# Designing a minibinder against a TOPRIM domain protein

Our target is a TOPRIM nucleotidyl transferase/hydrolase domain-containing protein from Gammaproteobacteria.

Target sequence: RSYLRSRATPRSYEGMVKESDNIHVISVGGTSFKRYMELARELGIITAVVRDNDKDYQVNCVENYIEHVSDKIKVFSDEDTERYTFEVCIYQDNKAICDAIFSGGRISKTPLEFMLSHKAESAFQLLDNHSELLTVPDYIKRAITWINE

Starting minibinder: QSKAARAAAALLRALLRKFDVERDAHVFFFRDDDDDDDDDDEEEEEEEEEEEEAIIRYIIEYKLRQLQ

This is the structural model for those sequences.
């Protein structure tokens, strides 16, 4: 039997009778991001912003958003300068898995160096093989906790 | 939006799906898009305008669905 399954195989359980896609992930960037936040605020949409701290949590994640946060819009990021981007957080929380995937005989880069220099390829490899086994970084879990409040 | 940004968003989506989410919500995954350009770059300006339109439409359509 192939280990590959259909991507369109939903599951239903007693406590989750309807399949509900309650989380709508939107990748955003560039100069229009604050316009998206203003639109979400005016429409009353619960919105968690998940982002890198880029080595300056106070400026990038707190001060930058003072005029845009509300009881329905909150920003989540790791506060540790050493955990400055998504790939570092994933690596630090999943060292064994990342080391196993990204250590090769011909790869001269460390696993983290490879993840940072090949962000698309490394993310797809994690998705294809190991996403169910990954430990989710805390700032991402905090976003879920807040959404469920 | 770059390939790196799209791949990271897909990974984030998979991670979030590991949890029960009890309310409808948006998660905006904000990243600067210049961090996976060790290869050749494409026309980023056109992609940003198309992405902006798609994101705004998605937000509005989401709200319209809630109002039905």
């Amino acid at each position: 039997r192939s280990y590959l399954r259909s991507r369109a195989t939903p599951r239903s359980y007693e406590g989750m009778v309807k399949e509900s896609d309650n989380i709508h992930v939107i990748s955003v960037g560039g100069t229009s991001f604050k316009r998206y936040m203003e639109l979400a605020r005016e429409l009353g949409i619960i919105t968690a912003v998940v982002r890198d701290n880029d080595k300056d949590y106070q400026v990038n994640c707190v001060e930058n958003y003072i005029e845009h946060v509300s009881d329905k819009i909150k920003v989540f990021s790791d506060e540790d300068t050493e955990r400055y981007t998504f790939e570092v957080c994933i690596y630090q929380d999943n060292k064994a898995i990342c080391d196993a995937i990204f250590s090769g005989g011909r790869i001269s880069k460390t696993p983290l160096e490879f993840m940072l220099s090949h962000k698309a390829e490394s993310a797809f490899q994690l998705l294809d093989n190991h996403s169910e086994l990954l430990t989710v970084p805390d700032y991402i879990k905090r976003a879920i906790t807040w959404i469920n409040e | 939006q770059s390939k790196a940004a799209r791949a990271a968003a897909a990974l984030l989506r998979a991670l979030l799906r590991k949890f029960d989410v009890e309310r409808d919500a948006h998660v905006f995954f904000f990243r600067d898009d210049d961090d996976d350009d060790d290869d050749d770059d494409e026309e980023e300006e056109e992609e940003e305008e198309e992405e902006e339109e798609a994101i705004i439409r998605y937000i509005i359509e989401y709200k319209l669905r809630q109002l039905q």

The structures here are computer models, so read every effect on binding as a prediction rather than a measurement.

## The connecting loop and the second helix

We begin with E22->P/Y62->F, which is predicted to strengthen binding. In the binder's loop, proline gives up a backbone hydrogen bond to the target's N148 but may stiffen the chain. On the second helix, phenylalanine keeps tyrosine's contacts with target H24 and I45, without a hydroxyl to accommodate. Either swap could be responsible, and both enter the running best.

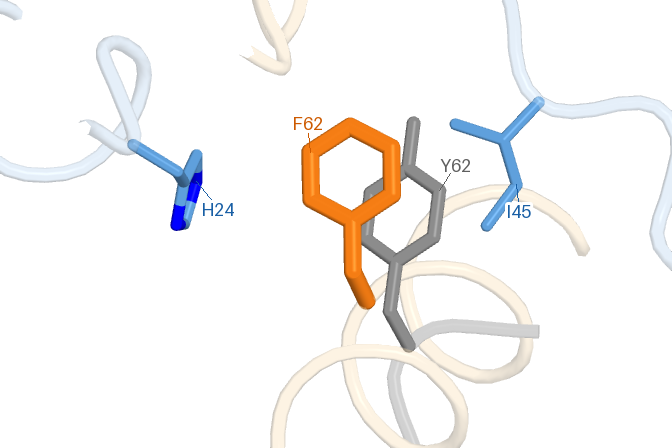
Y62->F beside target H24 and I45, with the old side chain gray, the new one orange and target residues blue. Throughout, dashed lines are the polar contacts of just the one model drawn; the text goes by what most predictions agree on, which may be fewer bonds.

V21->A/R23->K ranks about level with the running best, which stays unchanged. Alanine loses contact with the target's I23 but keeps I144 and the backbone hydrogen bond to N22. Position 23 only grazes the target with either side chain, so this bit of loop seems tolerant.

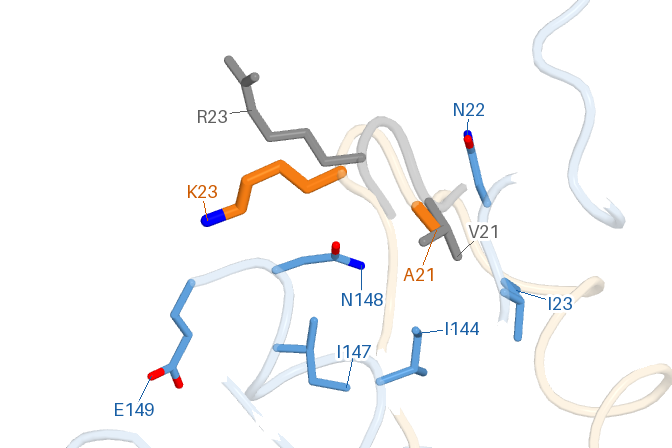
V21->A and R23->K near target N22, I23, I144 and N148.

Next, R17->V/E52->P is expected to be a much weaker binder. Valine on the first helix no longer reaches target S20 and I23. On the second, proline loses glutamate's salt bridge to target R35 and hydrogen bond to S32, and may also distort the helix. We leave both swaps behind.

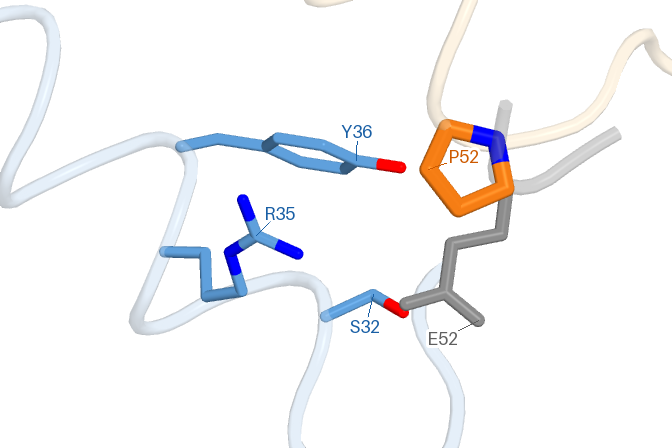
E52->P with target S32, R35 and Y36.

With D24->P/I55->T, predicted binding hardly changes, and neither swap is kept. The loop proline lets go of the target's H24. Threonine on the second helix still meets target Y36, while binder I59 picks up the contact with I26, perhaps compensating for the smaller side chain.

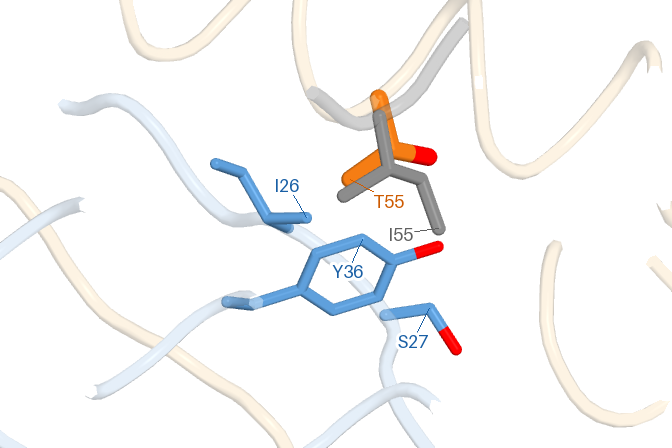
I55->T beside target I26, S27 and Y36.

## The first helix, the acidic loop and the central strand

L11->A/D37->Q is predicted to impair binding severely, and the model can no longer place the binder reliably. The binder's L11 sits among target F86, I90, A123, L126 and L127, a hydrophobic pocket that alanine is too small to fill. Since D37 in the acidic loop only brushes target S117, the leucine is the likelier loss. We discard the pair.

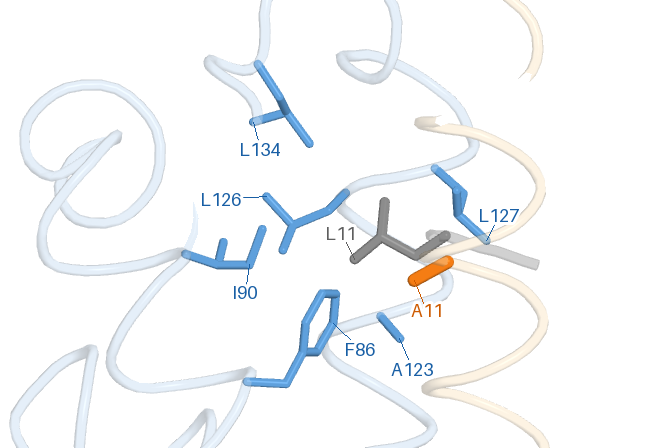
L11->A among target F86, I90, A123, L126 and L127.

The variant D37->M/Q66->A ranks worse and is dropped. The old residues, in the acidic loop and near the end of the second helix, lightly touch target S117 and I45, respectively. Their replacements make no lasting contact, but such small losses don't readily explain the result.

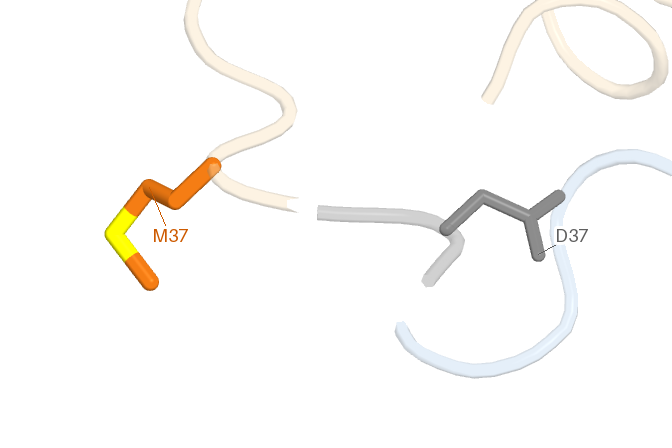
D37->M, with the old binder laid onto the new pose and no target residue close enough to draw.

F19->Y/F28->L is expected to hurt, so we pass it over. Tyrosine in the connecting loop preserves the contacts with target V136, K141 and I144. On the binder's strand, leucine keeps the backbone pairing but loses the ring's reach to target V28, F33, Y36, M37, A40 and V49. That underfilled pocket is the probable cost.

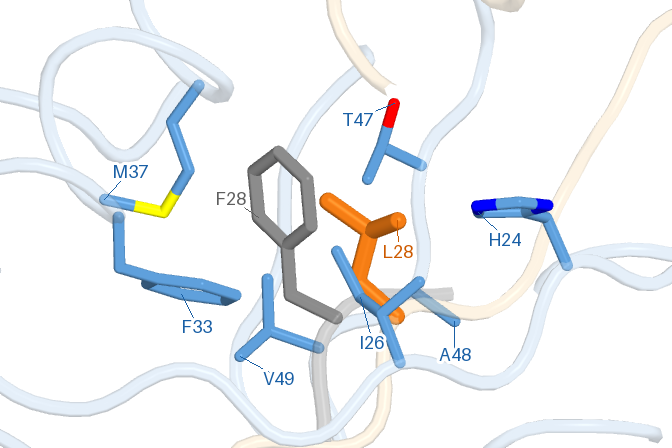
F28->L with target I26, F33, M37, T47 and V49.

For L15->M/F29->I/E52->K/F62->Y, the prediction is far weaker binding. Methionine on the first helix trades target V136 for I90. Isoleucine on the strand loses V50, F86 and backbone pairing with V28. Lysine puts a positive charge where glutamate paired with target R35, and tyrosine loses H24. The whole binder shifts, so we cannot apportion blame, and none of the swaps stays.

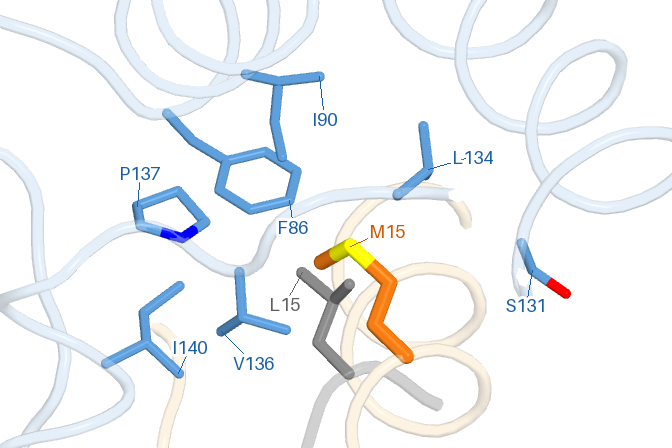
L15->M near target F86, I90, L134 and V136.

R13->K/K18->R/V27->T/I60->Y is predicted to weaken binding and is set aside. On the first helix, K13 retains its contacts, while R18 still bonds to the target's backbone but leaves V136. Y60 gains contact with target L39 and L43. Threonine, though, loses valine's contacts with target V25 and V50 and changes backbone partners, suggesting that this strand position prefers a nonpolar side chain.

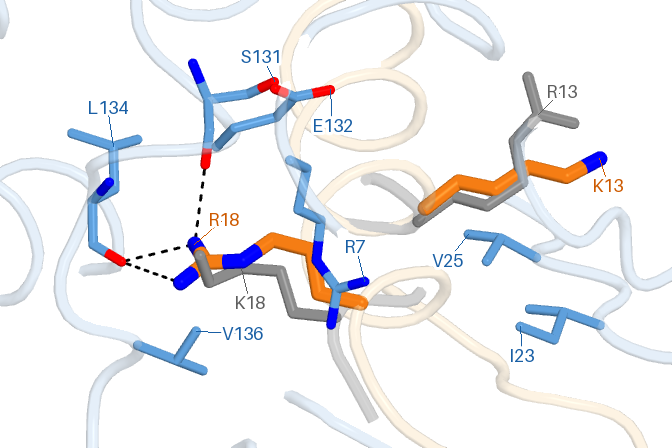
K18->R and R13->K with target I23, V25, S131, E132, L134 and V136.

## The strand and its flanking loops

F19->L/V21->S is expected neither to help nor to hurt, and the running best stands. Leucine covers the same target patch as phenylalanine and adds I140. Serine loses target I23 and hydrogen-bonds to N148, while binder D20 loses its own bond to that residue. The exchanges appear to balance.

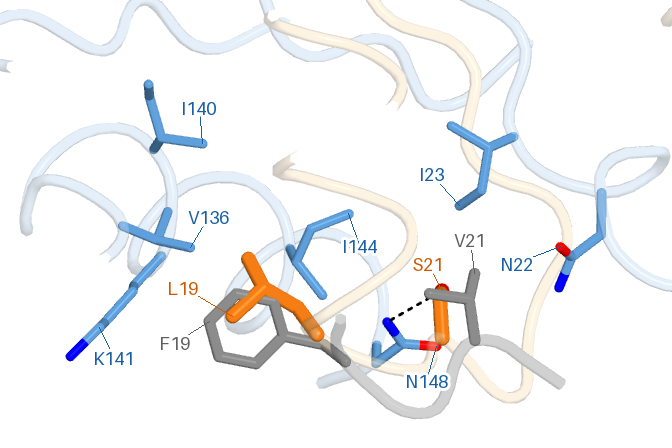
F19->L and V21->S near target I23, V136, I140, K141, I144 and N148.

F19->Y/H26->L/F30->V/I55->T is predicted to improve binding. Y19 and T55 keep their predecessors' contacts. On the strand, L26 trades a hydrogen bond to target T47 for contact with H24 and backbone pairing with I46, lying against the nonpolar I26 and I45. V30 gives up target V28, G29 and F33 but adds backbone pairing with D52, and valine naturally favors strands.

Better strand pairing is a plausible explanation, though no swap is isolated. All four pass into the new running best.

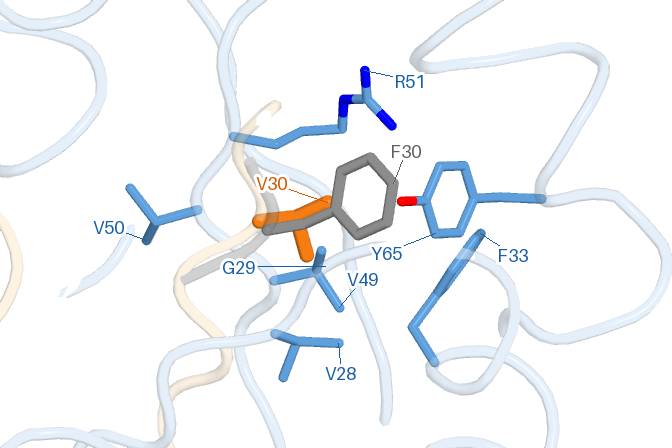
F30->V with target V28, G29, F33, V50 and R51.

A4->F/L11->I/D35->Q/I56->L is expected to be a weaker binder and goes no further. F4 on the first helix leans on target K119, Q35 in the acidic loop loses a faint contact there, and L56 adds R35. Isoleucine at 11 reaches the same pocket residues as leucine. Its branching may suit the helix less well, but the contacts offer no clear cause.

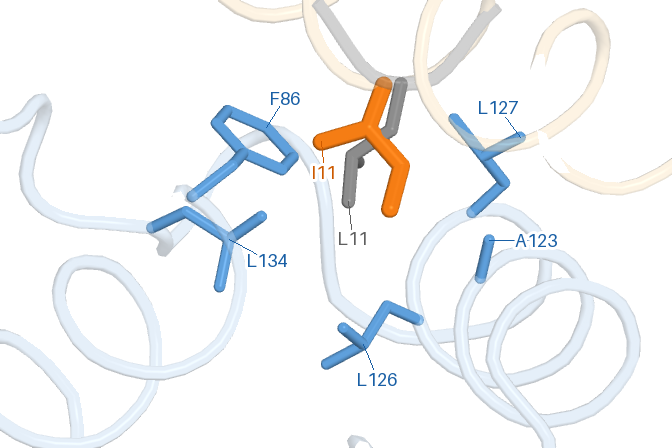
L11->I among target F86, A123, L126 and L127.

A8->V/Y19->M ranks worse, and we keep neither swap. Valine touches target F86 as alanine does, but adds bulk to the first helix's contact face. Methionine at 19 holds K141 and I144 yet misses V136, which phenylalanine, tyrosine and leucine all reach. Either change could matter.

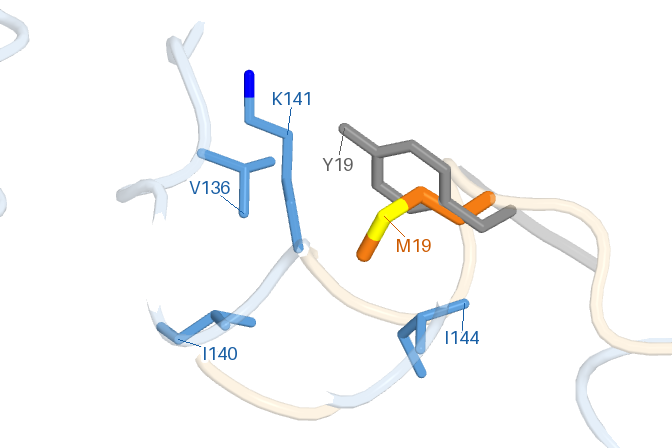
Y19->M beside target V136, I140, K141 and I144.

We expect V21->A/D32->N to hurt, so it is not carried forward. A21 gains a backbone hydrogen bond to target N22, while neighboring binder P22 loses I147 and N148. N32, just past the strand, only skims target D54. Alanine at 21 appeared earlier in a neutral variant, so the cause may be N32 or the changed background; the contacts don't settle it.

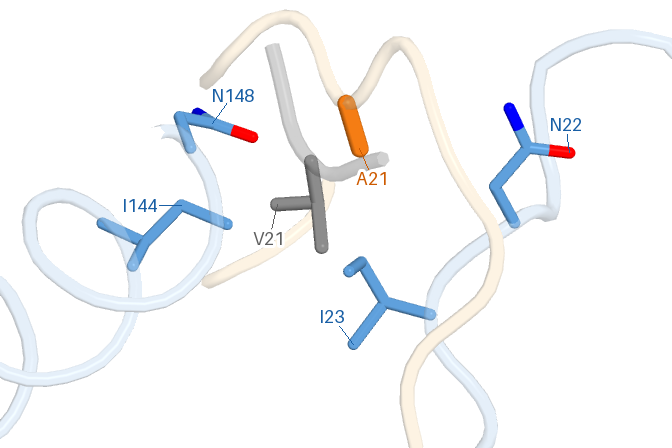
V21->A near target N22, I23, I144 and N148.

F28->E/R31->Q is predicted to weaken binding sharply. Glutamate brings a charge to a largely hydrophobic pocket and loses target V28, Y36, M37 and V49. At the strand's end, glutamine forfeits arginine's salt bridges to target D52 and E87 and its hydrogen bond to T85. The binder shifts, plausibly because both anchors are gone, and we reject the pair.

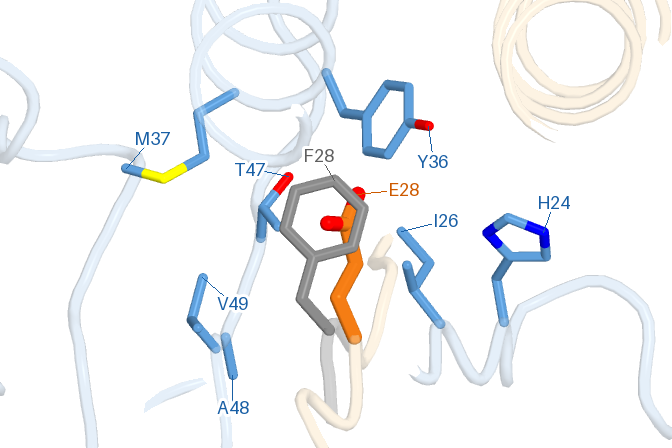
F28->E with target I26, Y36, M37, T47 and V49.

## The amino terminus and the two helices

Q1->Y/D38->Y/I60->F/F62->I ranks far worse and is also left out. Y1 loses the hydrogen bond to target S27, and Y38 in the acidic loop loses A120 and the bond to E121's backbone. On the second helix, F60 touches more of the target, while I62 leaves I45. The binder moves and its E52 loses the salt bridge to target R35, so the added bulk may be displacing it.

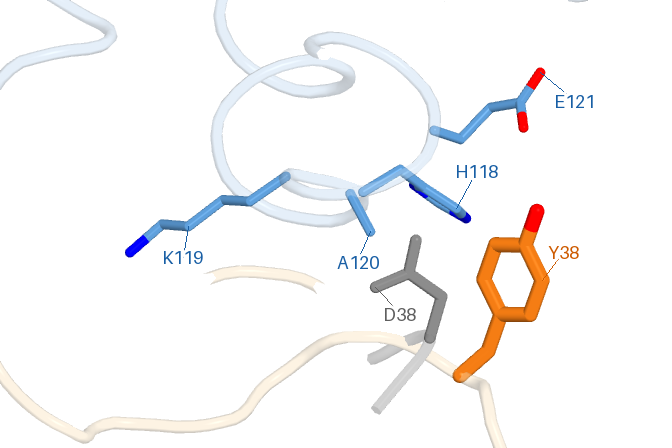
D38->Y beside target H118, K119, A120 and E121.

With L12->M/A14->L/I59->M/F62->L, binding is predicted to weaken, and the running best holds. On the first helix, M12 trades target V25 for F86, and L14 settles against L127 and S131. On the second, M59 trades target I26 for A40, and L62 loses H24. Both helices thus lose contacts with the target's H24 to I26 strand, which may outweigh the gains.

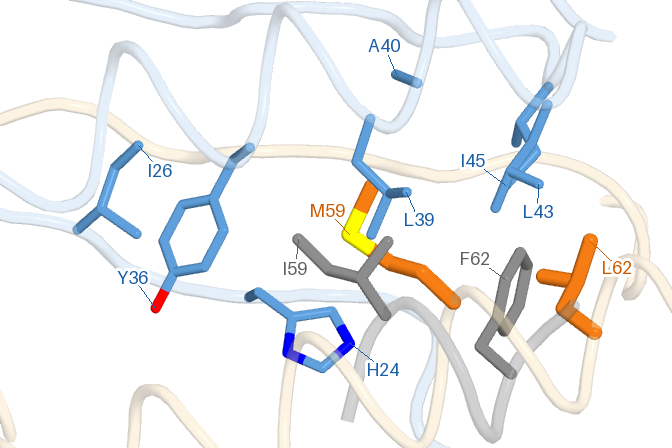
I59->M and F62->L with target H24, I26, Y36, L39, A40 and I45.

Q1->P/T55->I is expected to impair binding and is not adopted. Isoleucine meets target I26 and Y36 just as threonine does. Proline loses the hydrogen bond to target S27, and binder R31 loses its backbone pairing with V28. Since threonine at 55 also appeared in a neutral variant, the terminal swap is the likelier cause, though it is never tested alone.

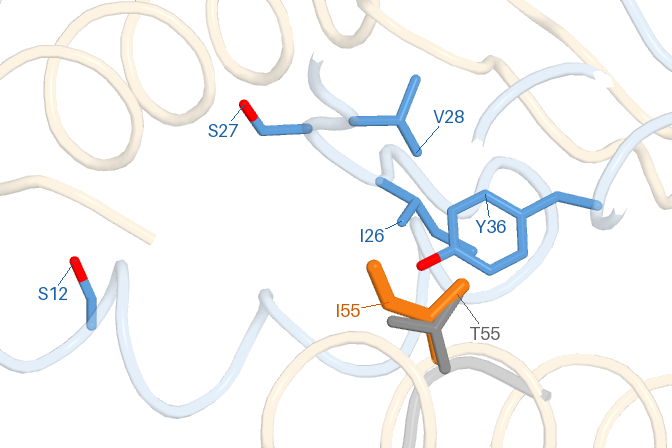
T55->I near target I26, S27, V28 and Y36.

Q1->M/L12->K/R13->Y/I56->V ranks worse, leaving the running best in place. M1 again loses the bond to target S27. K12 leaves I140 and brings a charge beside the nonpolar V25 and F86, probably an uncomfortable fit. Y13 loses target V25, and V56 exchanges L39 for I26 and F33 as the binder shifts.

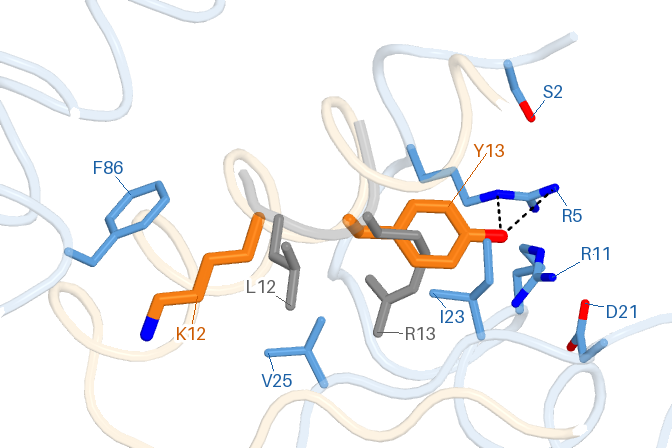
R13->Y and L12->K near target I23, V25 and F86.

## What this target asks of a binder

The overall best is the starting design with F19->Y/E22->P/H26->L/F30->V/I55->T/Y62->F, and it is expected to be a far stronger binder than the start.

Its sequence: QSKAARAAAALLRALLRKYDVPRDALVFFVRDDDDDDDDDDEEEEEEEEEEEEATIRYIIEFKLRQLQ

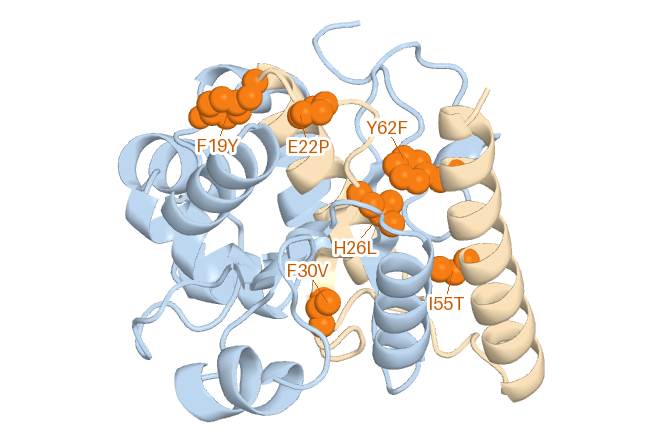
The final complex, with the target pale blue, the binder pale orange and side chains that differ from the start as orange spheres.

Most swaps came in groups, so preferences at single positions remain inferences. The predictions favor a binder strand that pairs with the target's backbone on both sides, along H24 to V28 and I46 to D52. It does best with nonpolar L26, V27 and V30, aromatic F28 and F29, and a positive R31 facing target D52 and E87.

On the binder's first helix, the predictions favor leucines at 11, 12 and 15 against the hydrophobic surface around target F86, L127, V136 and I140. Position 19 accepts an aromatic ring or leucine. The second helix does best with an acidic E52 opposite target R35, aliphatic residues at 56 and 59 against Y36 and L39, and phenylalanine at 62 against H24 and I45. Binder Q1 and D38 add hydrogen bonds that seem worth keeping.

The models argue against shrinking binder residues 11 or 28, putting charges at 12 or 28, removing the salt bridges from 31 and 52, or adding bulk simply to touch more of the target.